The target was a phage lysozyme-type muramidase from Litoreibacter, possibly a single domain of the full protein. The binding site was a largely helical surface rich in arginine, with hydrophobic and acidic side chains interspersed. The binder was an 89-residue minibinder.

Target sequence: MLYLGIAPLCIADLARANGSLFSGTRTFVRASYSEPVARTPSTAMRTAKRDIIATKASVGSLFLDKPATGLFAPHSPSVSSRHAHAPRAQLVRLRRLIEMAESRRDGYDAVQFGAKIKPAKKPTRMTLGEIDVWTRATPGQPHAIGRYQFIPPTLRRLVKHLGLTPGTRFSEAIQDQLADVLLAEAGLESFQSGEMERETFMINLAKIWAGLPTPNGRSYYHGHAGNKASVSWELFDSEMARIFPDTAPTRVASR

Starting binder sequence: DENKKEMPELKKMMKKMFDIEDEIEDEIEDSSSSSSSSSSLKDELKELMNKFEKRLNKLIERAPDDEKVVSFRNLAEERLQLFKFFLKN

Folding the sequences together gives this model.
């Protein structure tokens, strides 16, 4: 089970893995430690989004008359003069932003700082089977691993979803492929099509990655297991606007 | 007073750094490998970052307790970390 007593994961890690992706119950965080309520599938996720989007003082209001964070990204020679990036280029930049928030220094070879017993090899040199062995052999410590800091329950689910085998190497390409599943589940396609607002997508990302802030500048998991956002809301918002300029407000007359 | 004029100029420099970063990313998209031309743009970005940091430090020295200057520094330094991270790739 995700929270088997031998390998305790911090609540924020488990909630990040399960609550943000399986929010069909408001109790997903509770499902990490308690039985989920059977009657509340995907509807609870939408409700939870509304609760979390609670209005917040703009911690990122900085250079433009103090309200907008778009100063660094968008007010430059209009967002429209920045090229619409190909979807692959948008993914590359988005992945880099997440890496900045989650694994910064070690990237694809990151192991959660609190792991007292590290793997014997760099993560990119391990197979998925070897990661599983390390995780089960080292109970009582955090196990977030790789560029996107996958925790064991999330990693197992994604591996099963993609049909990967224990002999598959945890390569950079595999890590990116695993992260892309999470991005799709966060609503990347709906966001790119304009069906989902940028802030809504950003909050979905913040539910997946504790290093990304919600609009109040705090981690979605603030107050749990020492989780803390590692980048400001302003940096997150402005960089998202630069990566996906078609979704940013434009101040240039568009007609 | 001089601080009010310097901040807009630093913002222009930051915008230029974004434009260079976008050019680097566009060249990567257009080829399967980083070419020598994107290496030249990275050097240009590094040089502009160094000039920016020097001018930012001078602004801070002139007005270390000005709330607008302190806020600008914090954001600019965070942004510079992102550029440095990008260049490390």
């Amino acid at each position: 089970m995700l929270y088997l007593g031998i390998a305790p994961l911090c609540i924020a890690d488990l909630a990040r893995a399960n609550g943000s992706l399986f929010s069909g119950t408001r109790t997903f965080v509770r499902a990490s430690y308690s039985e989920p309520v059977a009657r509340t599938p995907s509807t609870a996720m939408r409700t939870a989004k509304r609760d979390i989007i609670a209005t917040k003082a703009s911690v990122g209001s900085l250079f433009l008359d103090k309200p907008a964070t778009g100063l660094f990204a968008p007010h430059s020679p209009s967002v429209s003069s920045r090229h619409a990036h190909a979807p692959r280029a948008q993914l590359v930049r988005l992945r880099r932003l997440i890496e900045m928030a989650e694994s910064r220094r070690d990237g694809y070879d990151a192991v959660q700082f609190g792991a007292k017993i590290k793997p014997a090899k760099k993560p990119t040199r391990m197979t998925l089977g070897e990661i599983d062995v390390w995780t089960r052999a080292t109970p009582g410590q955090p196990h977030a691993i790789g560029r996107y800091q996958f925790i064991p329950p999330t990693l197992r689910r994604l591996v099963k979803h993609l049909g990967l085998t224990p002999g598959t190497r945890f390569s950079e390409a595999i890590q990116d492929q695993l992260a892309d599943v999470l991005l799709a589940e966060a609503g990347l396609e709906s966001f790119q099509s304009g069906e989902m607002e940028r802030e809504t997508f950003m909050i979905n990302l913040a539910k997946i990655w504790a290093g990304l802030p919600t609009p109040n500048g705090r981690s979605y998991y603030h107050g749990h297991a020492g989780n803390k956002a590692s980048v400001s809301w302003e940096l997150f918002d402005s960089e998202m606007a630069r990566i996906f300029p078609d979704t940013a407000p434009t101040r240039v007359a568009s007609r | 007073d001089e601080n009010k004029k310097e901040m807009p100029e630093l913002k222009k420099m930051m915008k230029k750094m974004f434009d260079i970063e976008d050019e680097i990313e566009d060249e990567i998209e257009d080829s399967s490998s980083s070419s020598s031309s994107s290496s030249s743009l990275k050097d240009e970005l590094k040089e502009l970052m160094n000039k920016f940091e020097k001018r930012l430090n001078k602004l801070i020295e002139r007005a270390p307790d000005d709330e607008k200057v302190v806020s600008f520094r914090n954001l600019a330094e965070e942004r510079l970390q992102l550029f440095k991270f990008f260049l490390k790739n």

Binder helix 1 initially presented acidic residues to target Arg93, Arg96 and Arg242, while helix 3 lay against target Met100, Leu235 and Glu239. All structures and effects on binding were computed predictions, not measurements. Each variant was compared with the parent sequence, meaning the best design up to that point.

The first variant changed binder asparagine 89 to glutamate, at a terminal loop position with no persistent target contact. It was predicted to engage the target more tightly and became the parent sequence. Glu89 also made no persistent contact, but the binder shifted, bringing its Lys11 against target Leu62 and its Met14 and Phe18 against target Phe63. The added negative charge may have suited this arginine-rich site.

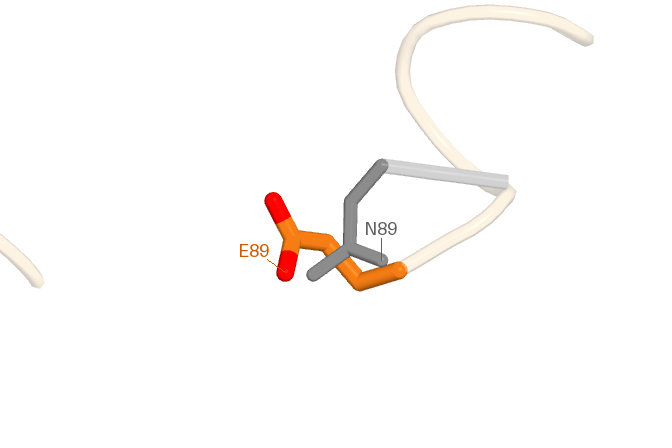
Asparagine 89 to glutamate, with the old binder superposed on the new pose and no target residue near enough to draw; close-ups show the old side chain in gray, the new in orange and target residues in blue. Each close-up shows one of several predicted models, with close polar atoms joined by dashes; the text goes by what most predictions agree on, which may be fewer bonds.

In helix 3, arginine 79 was changed to methionine. The arginine had rested on target Leu235 and formed a salt bridge with Glu239, although it lay near the like-charged Arg242. Binding was expected to decrease, and the mutation was dropped. In a shifted pose, Met79 touched only Leu235, suggesting that the lost ion pair outweighed any relief from repulsion.

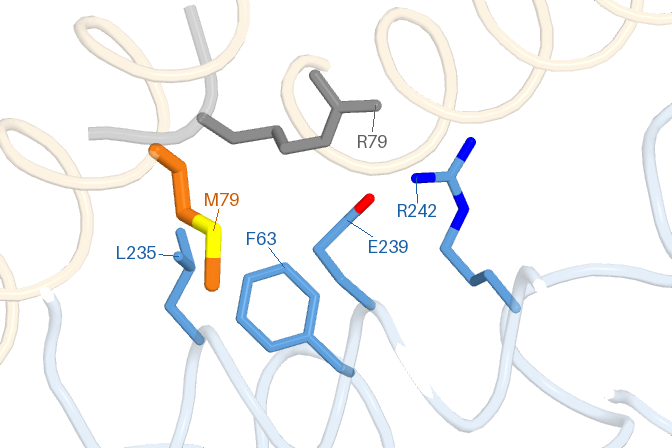
Arginine 79 to methionine, with target Phe63, Leu235, Glu239 and Arg242.

Glutamate 25 to leucine replaced a helix 1 residue that lay against target Arg93 and paired with Arg96. In silico, this lowered affinity, so the parent sequence was retained. The binder moved, and Leu25 contacted target Ala89 and Arg93. Hydrophobic contact was apparently a poor substitute for the salt bridge to Arg96.

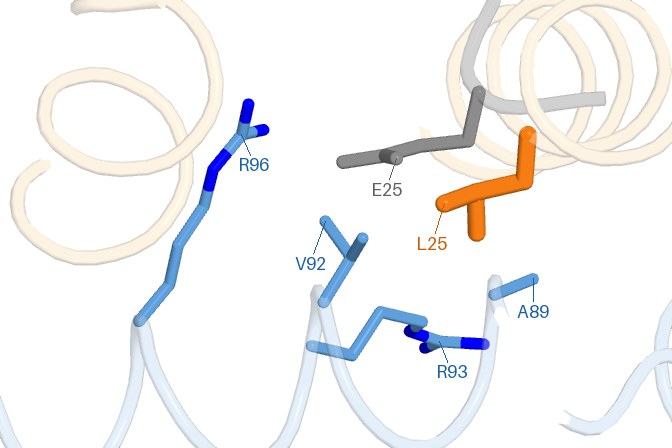
Glutamate 25 to leucine, with target Ala89, Val92, Arg93 and Arg96.

Lysine 15, a helix 1 residue without a lasting target contact, was changed to serine. The modelled binder gripped the target better, and the mutation was carried forward. Ser15 made no lasting contact either. The pose changed, with binder Leu75 gaining target Leu235 while some packing on target Leu62 and Phe63 was lost, but the contacts offered no clear explanation.

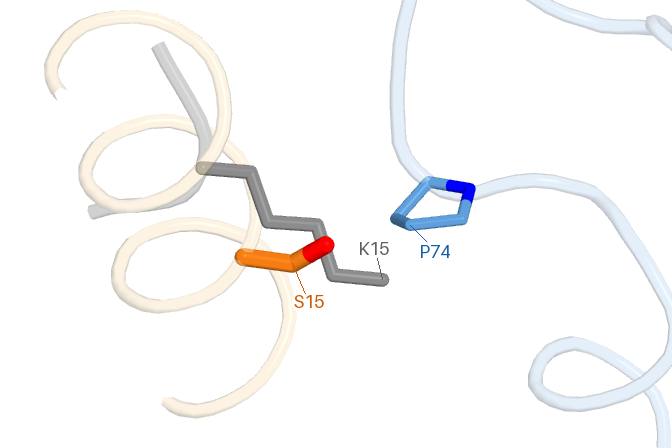
Lysine 15 to serine, with target Pro74.

Leucine 75 to lysine altered a helix 3 side chain that rested on target Glu234 and Leu235. This variant was predicted to bind less tightly and was set aside. Lys75 formed a salt bridge with Glu234 but left Leu235, and binder Asp26 and Glu29 lost their pairing with target Arg93. The new ion pair probably did not repay these losses.

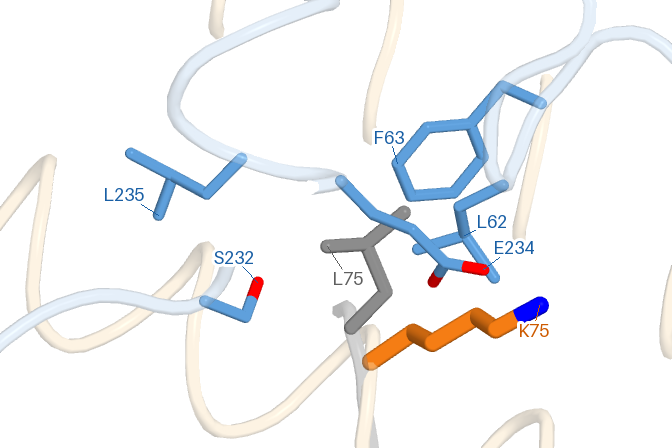
Leucine 75 to lysine, with target Leu62, Phe63, Ser232, Glu234 and Leu235.

Binder phenylalanine 72, which lay against target Phe63 from helix 3, was changed to isoleucine. Binding was expected to weaken, and the phenylalanine was kept. Ile72 only grazed target Leu71, and binder Leu75 lost its contact with target Leu235. The smaller, branched side chain may have been unable to replace the ring-to-ring packing.

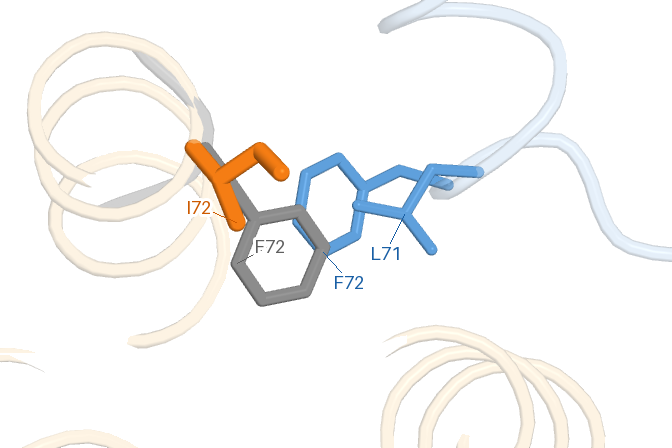
Phenylalanine 72 to isoleucine, with the old binder superposed on the new pose, beside target Leu71 and Phe72.

One variant combined phenylalanine 18 to valine with phenylalanine 85 to methionine. Phe18 in helix 1 had contacted target Arg242, and Phe85 in helix 3 had covered target Glu99, Met100 and Arg104. Computed affinity rose, and the double mutant became the parent sequence. Val18 touched Phe63 and Arg242, Met85 lay on Arg96, Glu99 and Met100, and the repositioned binder brought its Lys11 against target Leu62, Phe63 and Leu64. Less bulky side chains may have eased the fit, but neither mutation could be credited separately.

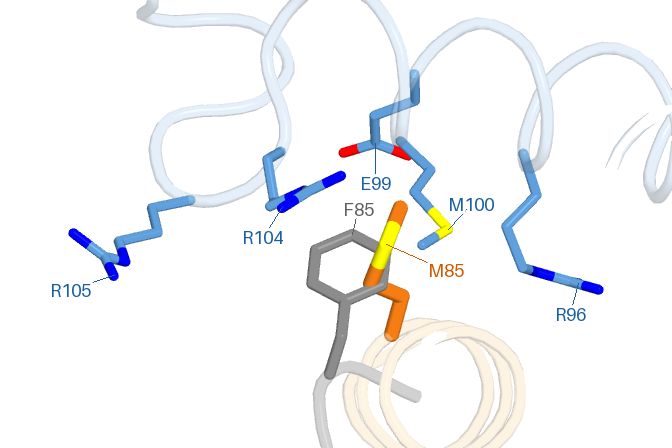
Phenylalanine 85 to methionine in the double mutant, with target Arg96, Glu99, Met100, Arg104 and Arg105.

Arginine 79 to isoleucine replaced a side chain that by then touched target Leu62 and Leu235 and was paired with Glu239. The predicted grip was worse, and the mutation was not adopted. The pose shifted, and Ile79 scarcely reached Leu235. Like methionine, isoleucine lacked the charge and hydrogen-bond donors that this acidic patch appeared to favor.

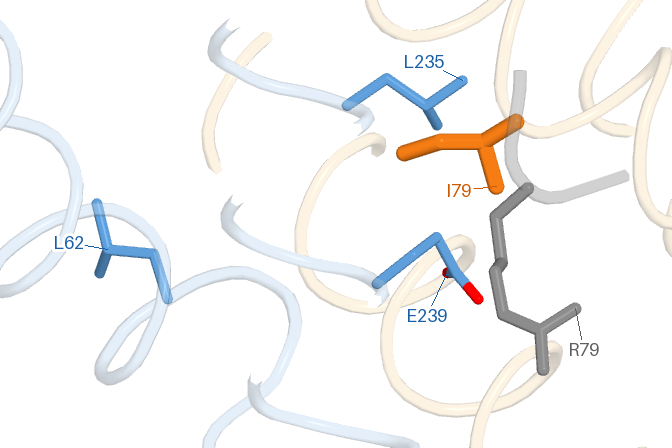
Arginine 79 to isoleucine, with target Leu62, Leu235 and Glu239.

Methionine 85, seated on target Arg96, Glu99 and Met100, was changed to tyrosine. The variant was predicted to engage the target less tightly, and methionine was retained. In a new pose, Tyr85 hydrogen-bonded to Glu99 and lay against target Arg104 and Arg105, no longer covering Arg96 or Met100. The rigid, polar ring probably fitted that surface less well than the flexible methionine.

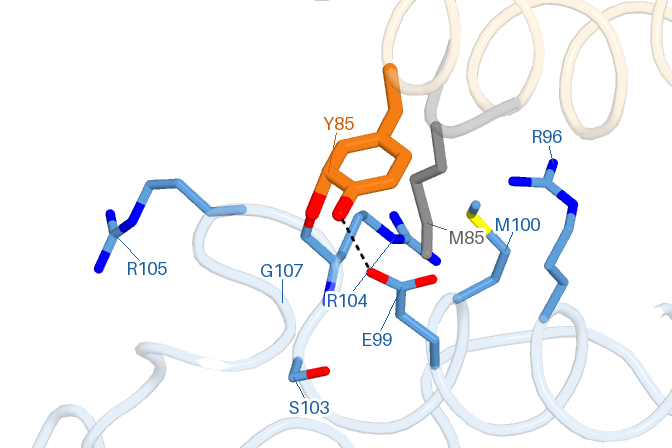
Methionine 85 to tyrosine, with target Arg96, Glu99, Met100, Arg104 and Arg105.

Glutamate 25 to isoleucine was then combined with arginine 79 to isoleucine. The original residues had formed salt bridges with target Arg96 and Glu239, respectively. Binding was expected to decrease sharply, and the parent sequence stood. The binder moved, with Ile25 on target Ala89 and Arg93 and Ile79 only brushing Leu235. The predicted loss exceeded that for Ile79 alone, consistent with a cost for removing an ion pair from each helix.

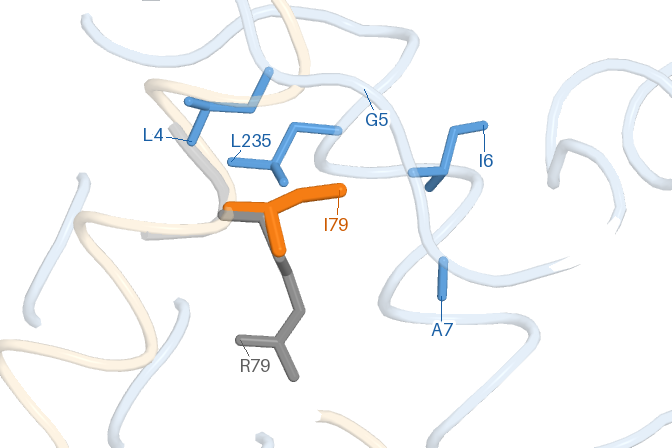
Arginine 79 to isoleucine in the double mutant, with the old binder superposed on the new pose, beside target Leu4, Gly5, Ile6, Ala7 and Leu235.

Serine 15 to lysine restored the starting residue where serine had lightly touched target Phe63 and Leu64. In silico, affinity fell, so serine was kept. Lys15 found no regular partner, and binder Lys11 lost its packing on target Leu62, Phe63 and Leu64. The result agreed with the earlier preference for serine, though any effect was probably indirect.

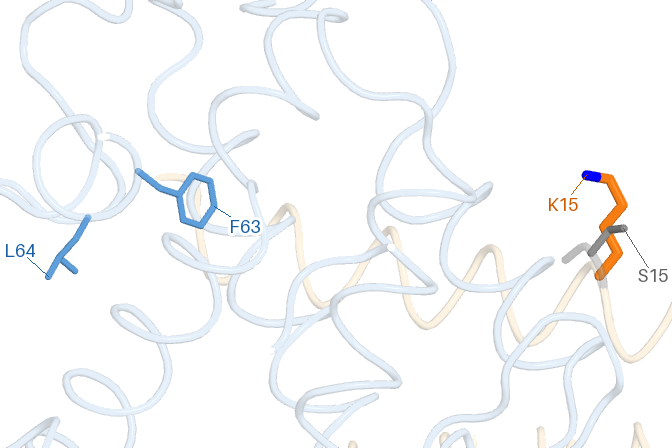
Serine 15 to lysine, with target Phe63 and Leu64.

Valine 18, in contact with target Phe63 and Arg242, was changed to glutamine. The modelled grip improved, and this variant became the parent sequence. Gln18 stayed against Arg242 and added a backbone hydrogen bond with it. As the pose shifted, binder Glu21 gained salt bridges with target Arg96 and Arg242, while binder Lys11 left the Leu62 to Leu64 segment. A polar residue may have helped helix 1 settle against the arginines.

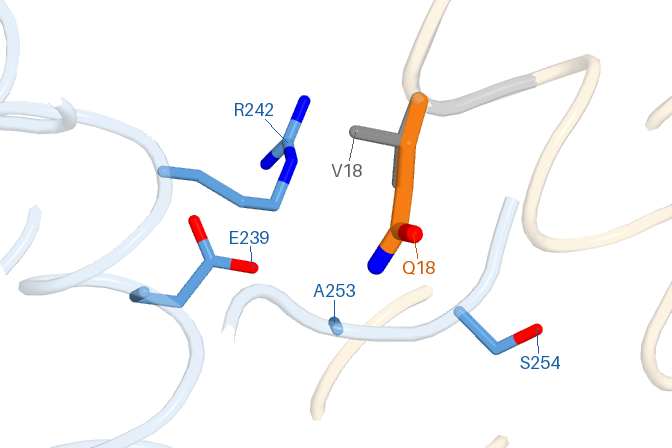
Valine 18 to glutamine, with the old binder superposed on the new pose, beside target Glu239, Arg242, Ala253 and Ser254.

Glutamate 25 to arginine reversed the charge of the residue lying against target Arg93 and paired with Arg96. The variant was predicted to bind far less tightly and was discarded. No reliable binding arrangement emerged, so new contacts could not be assigned. Repulsion from the two target arginines was a likely cause, in keeping with the results for uncharged replacements.

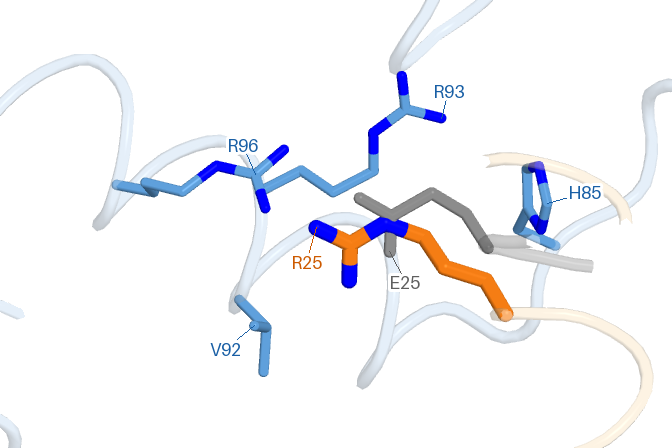
Glutamate 25 to arginine, with target His85, Val92, Arg93 and Arg96.

Glutamate 89 was also changed to arginine. In the current parent sequence, this glutamate formed salt bridges with target Arg96 and Arg147, despite lying near Glu99. Binding was expected to decline, and glutamate was retained. In an altered pose, Arg89 paired with target Glu172 but sat close to Arg147, suggesting that an acid better matched the local charge.

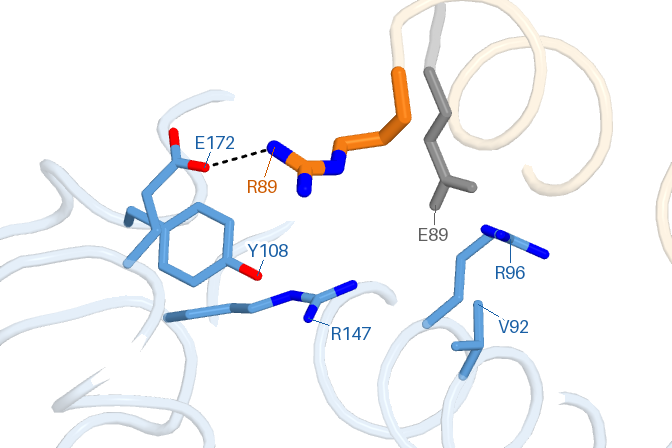
Glutamate 89 to arginine, with target Val92, Arg96, Tyr108, Arg147 and Glu172.

Serine 15, now without a sustained target contact, was changed to threonine. Computed affinity was essentially unaltered, and the parent sequence was kept. Thr15 likewise stayed clear of the target, which probably made the extra methyl group unimportant, although binder Glu29 lost contact with target Ala86.

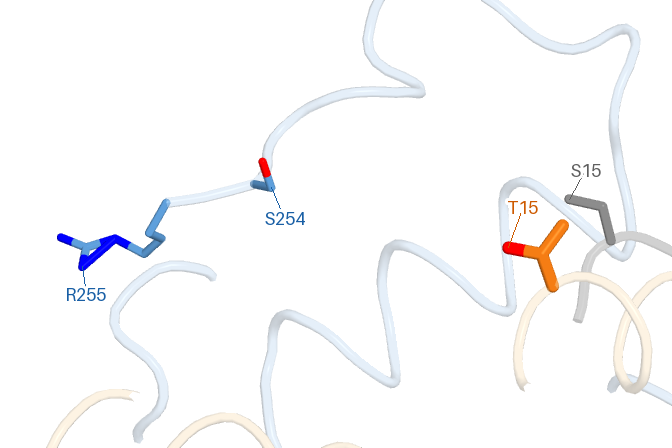
Serine 15 to threonine, with target Ser254 and Arg255.

Serine 15 to arginine placed a long, basic side chain at the same unengaged position. The predicted grip was about the same, and serine remained. Arg15 made no sustained contact. Its tolerance meant that size or charge alone could not explain the results with lysine, which had been obtained in earlier backgrounds.

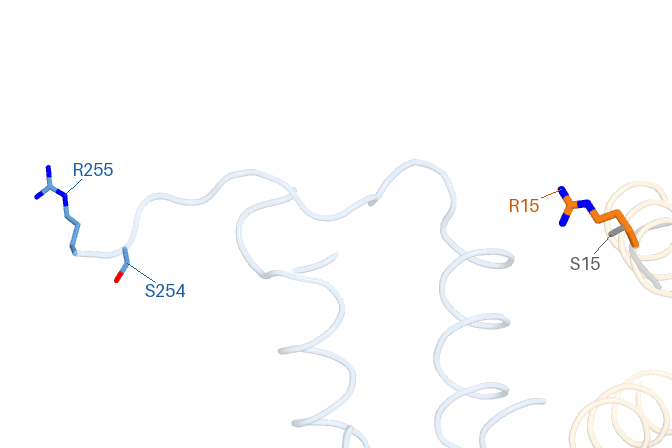
Serine 15 to arginine, with target Ser254 and Arg255.

The best design overall carried lysine 15 to serine, phenylalanine 18 to glutamine, phenylalanine 85 to methionine and asparagine 89 to glutamate. It was predicted to bind far better than the starting design, with a confidently modelled interface.

Final binder sequence: DENKKEMPELKKMMSKMQDIEDEIEDEIEDSSSSSSSSSSLKDELKELMNKFEKRLNKLIERAPDDEKVVSFRNLAEERLQLFKMFLKE

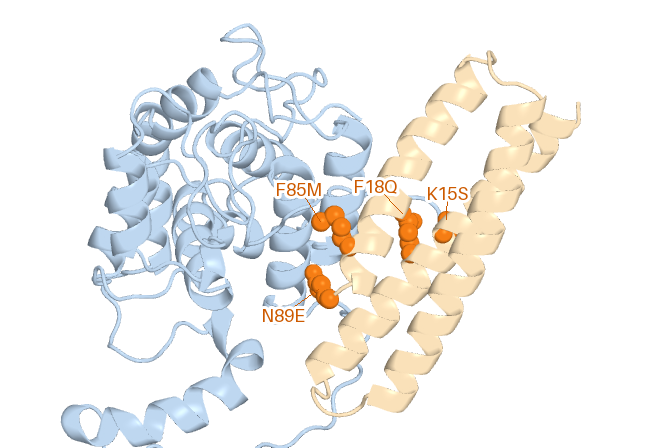
The final complex, with the target in pale blue, the binder in pale orange and side chains differing from the start as orange spheres.

Taken together, the predictions favored acidic binder residues facing the target's arginines, particularly Glu25 opposite Arg96 and Glu89 between Arg96 and Arg147. Binder Glu21 and Asp22, which were not varied, extended this network to target Arg93 and Arg242, and polar glutamine was preferred to valine at binder position 18. On helix 3, the predictions favored aromatic Phe72, hydrophobic Leu75 against target Leu235, flexible Met85 over target Met100, and Arg79, which hydrogen-bonded to target Ser238 in the final model. The unvaried binder residues Glu78, Gln81, Leu82 and Phe86 completed that face. Position 15 accepted serine, threonine or arginine. The changes predicted to be worth avoiding were hydrophobic replacements at binder positions 25 and 79, isoleucine at 72, tyrosine at 85, lysine at 15 or 75, and positive charge at 89 or, above all, at 25.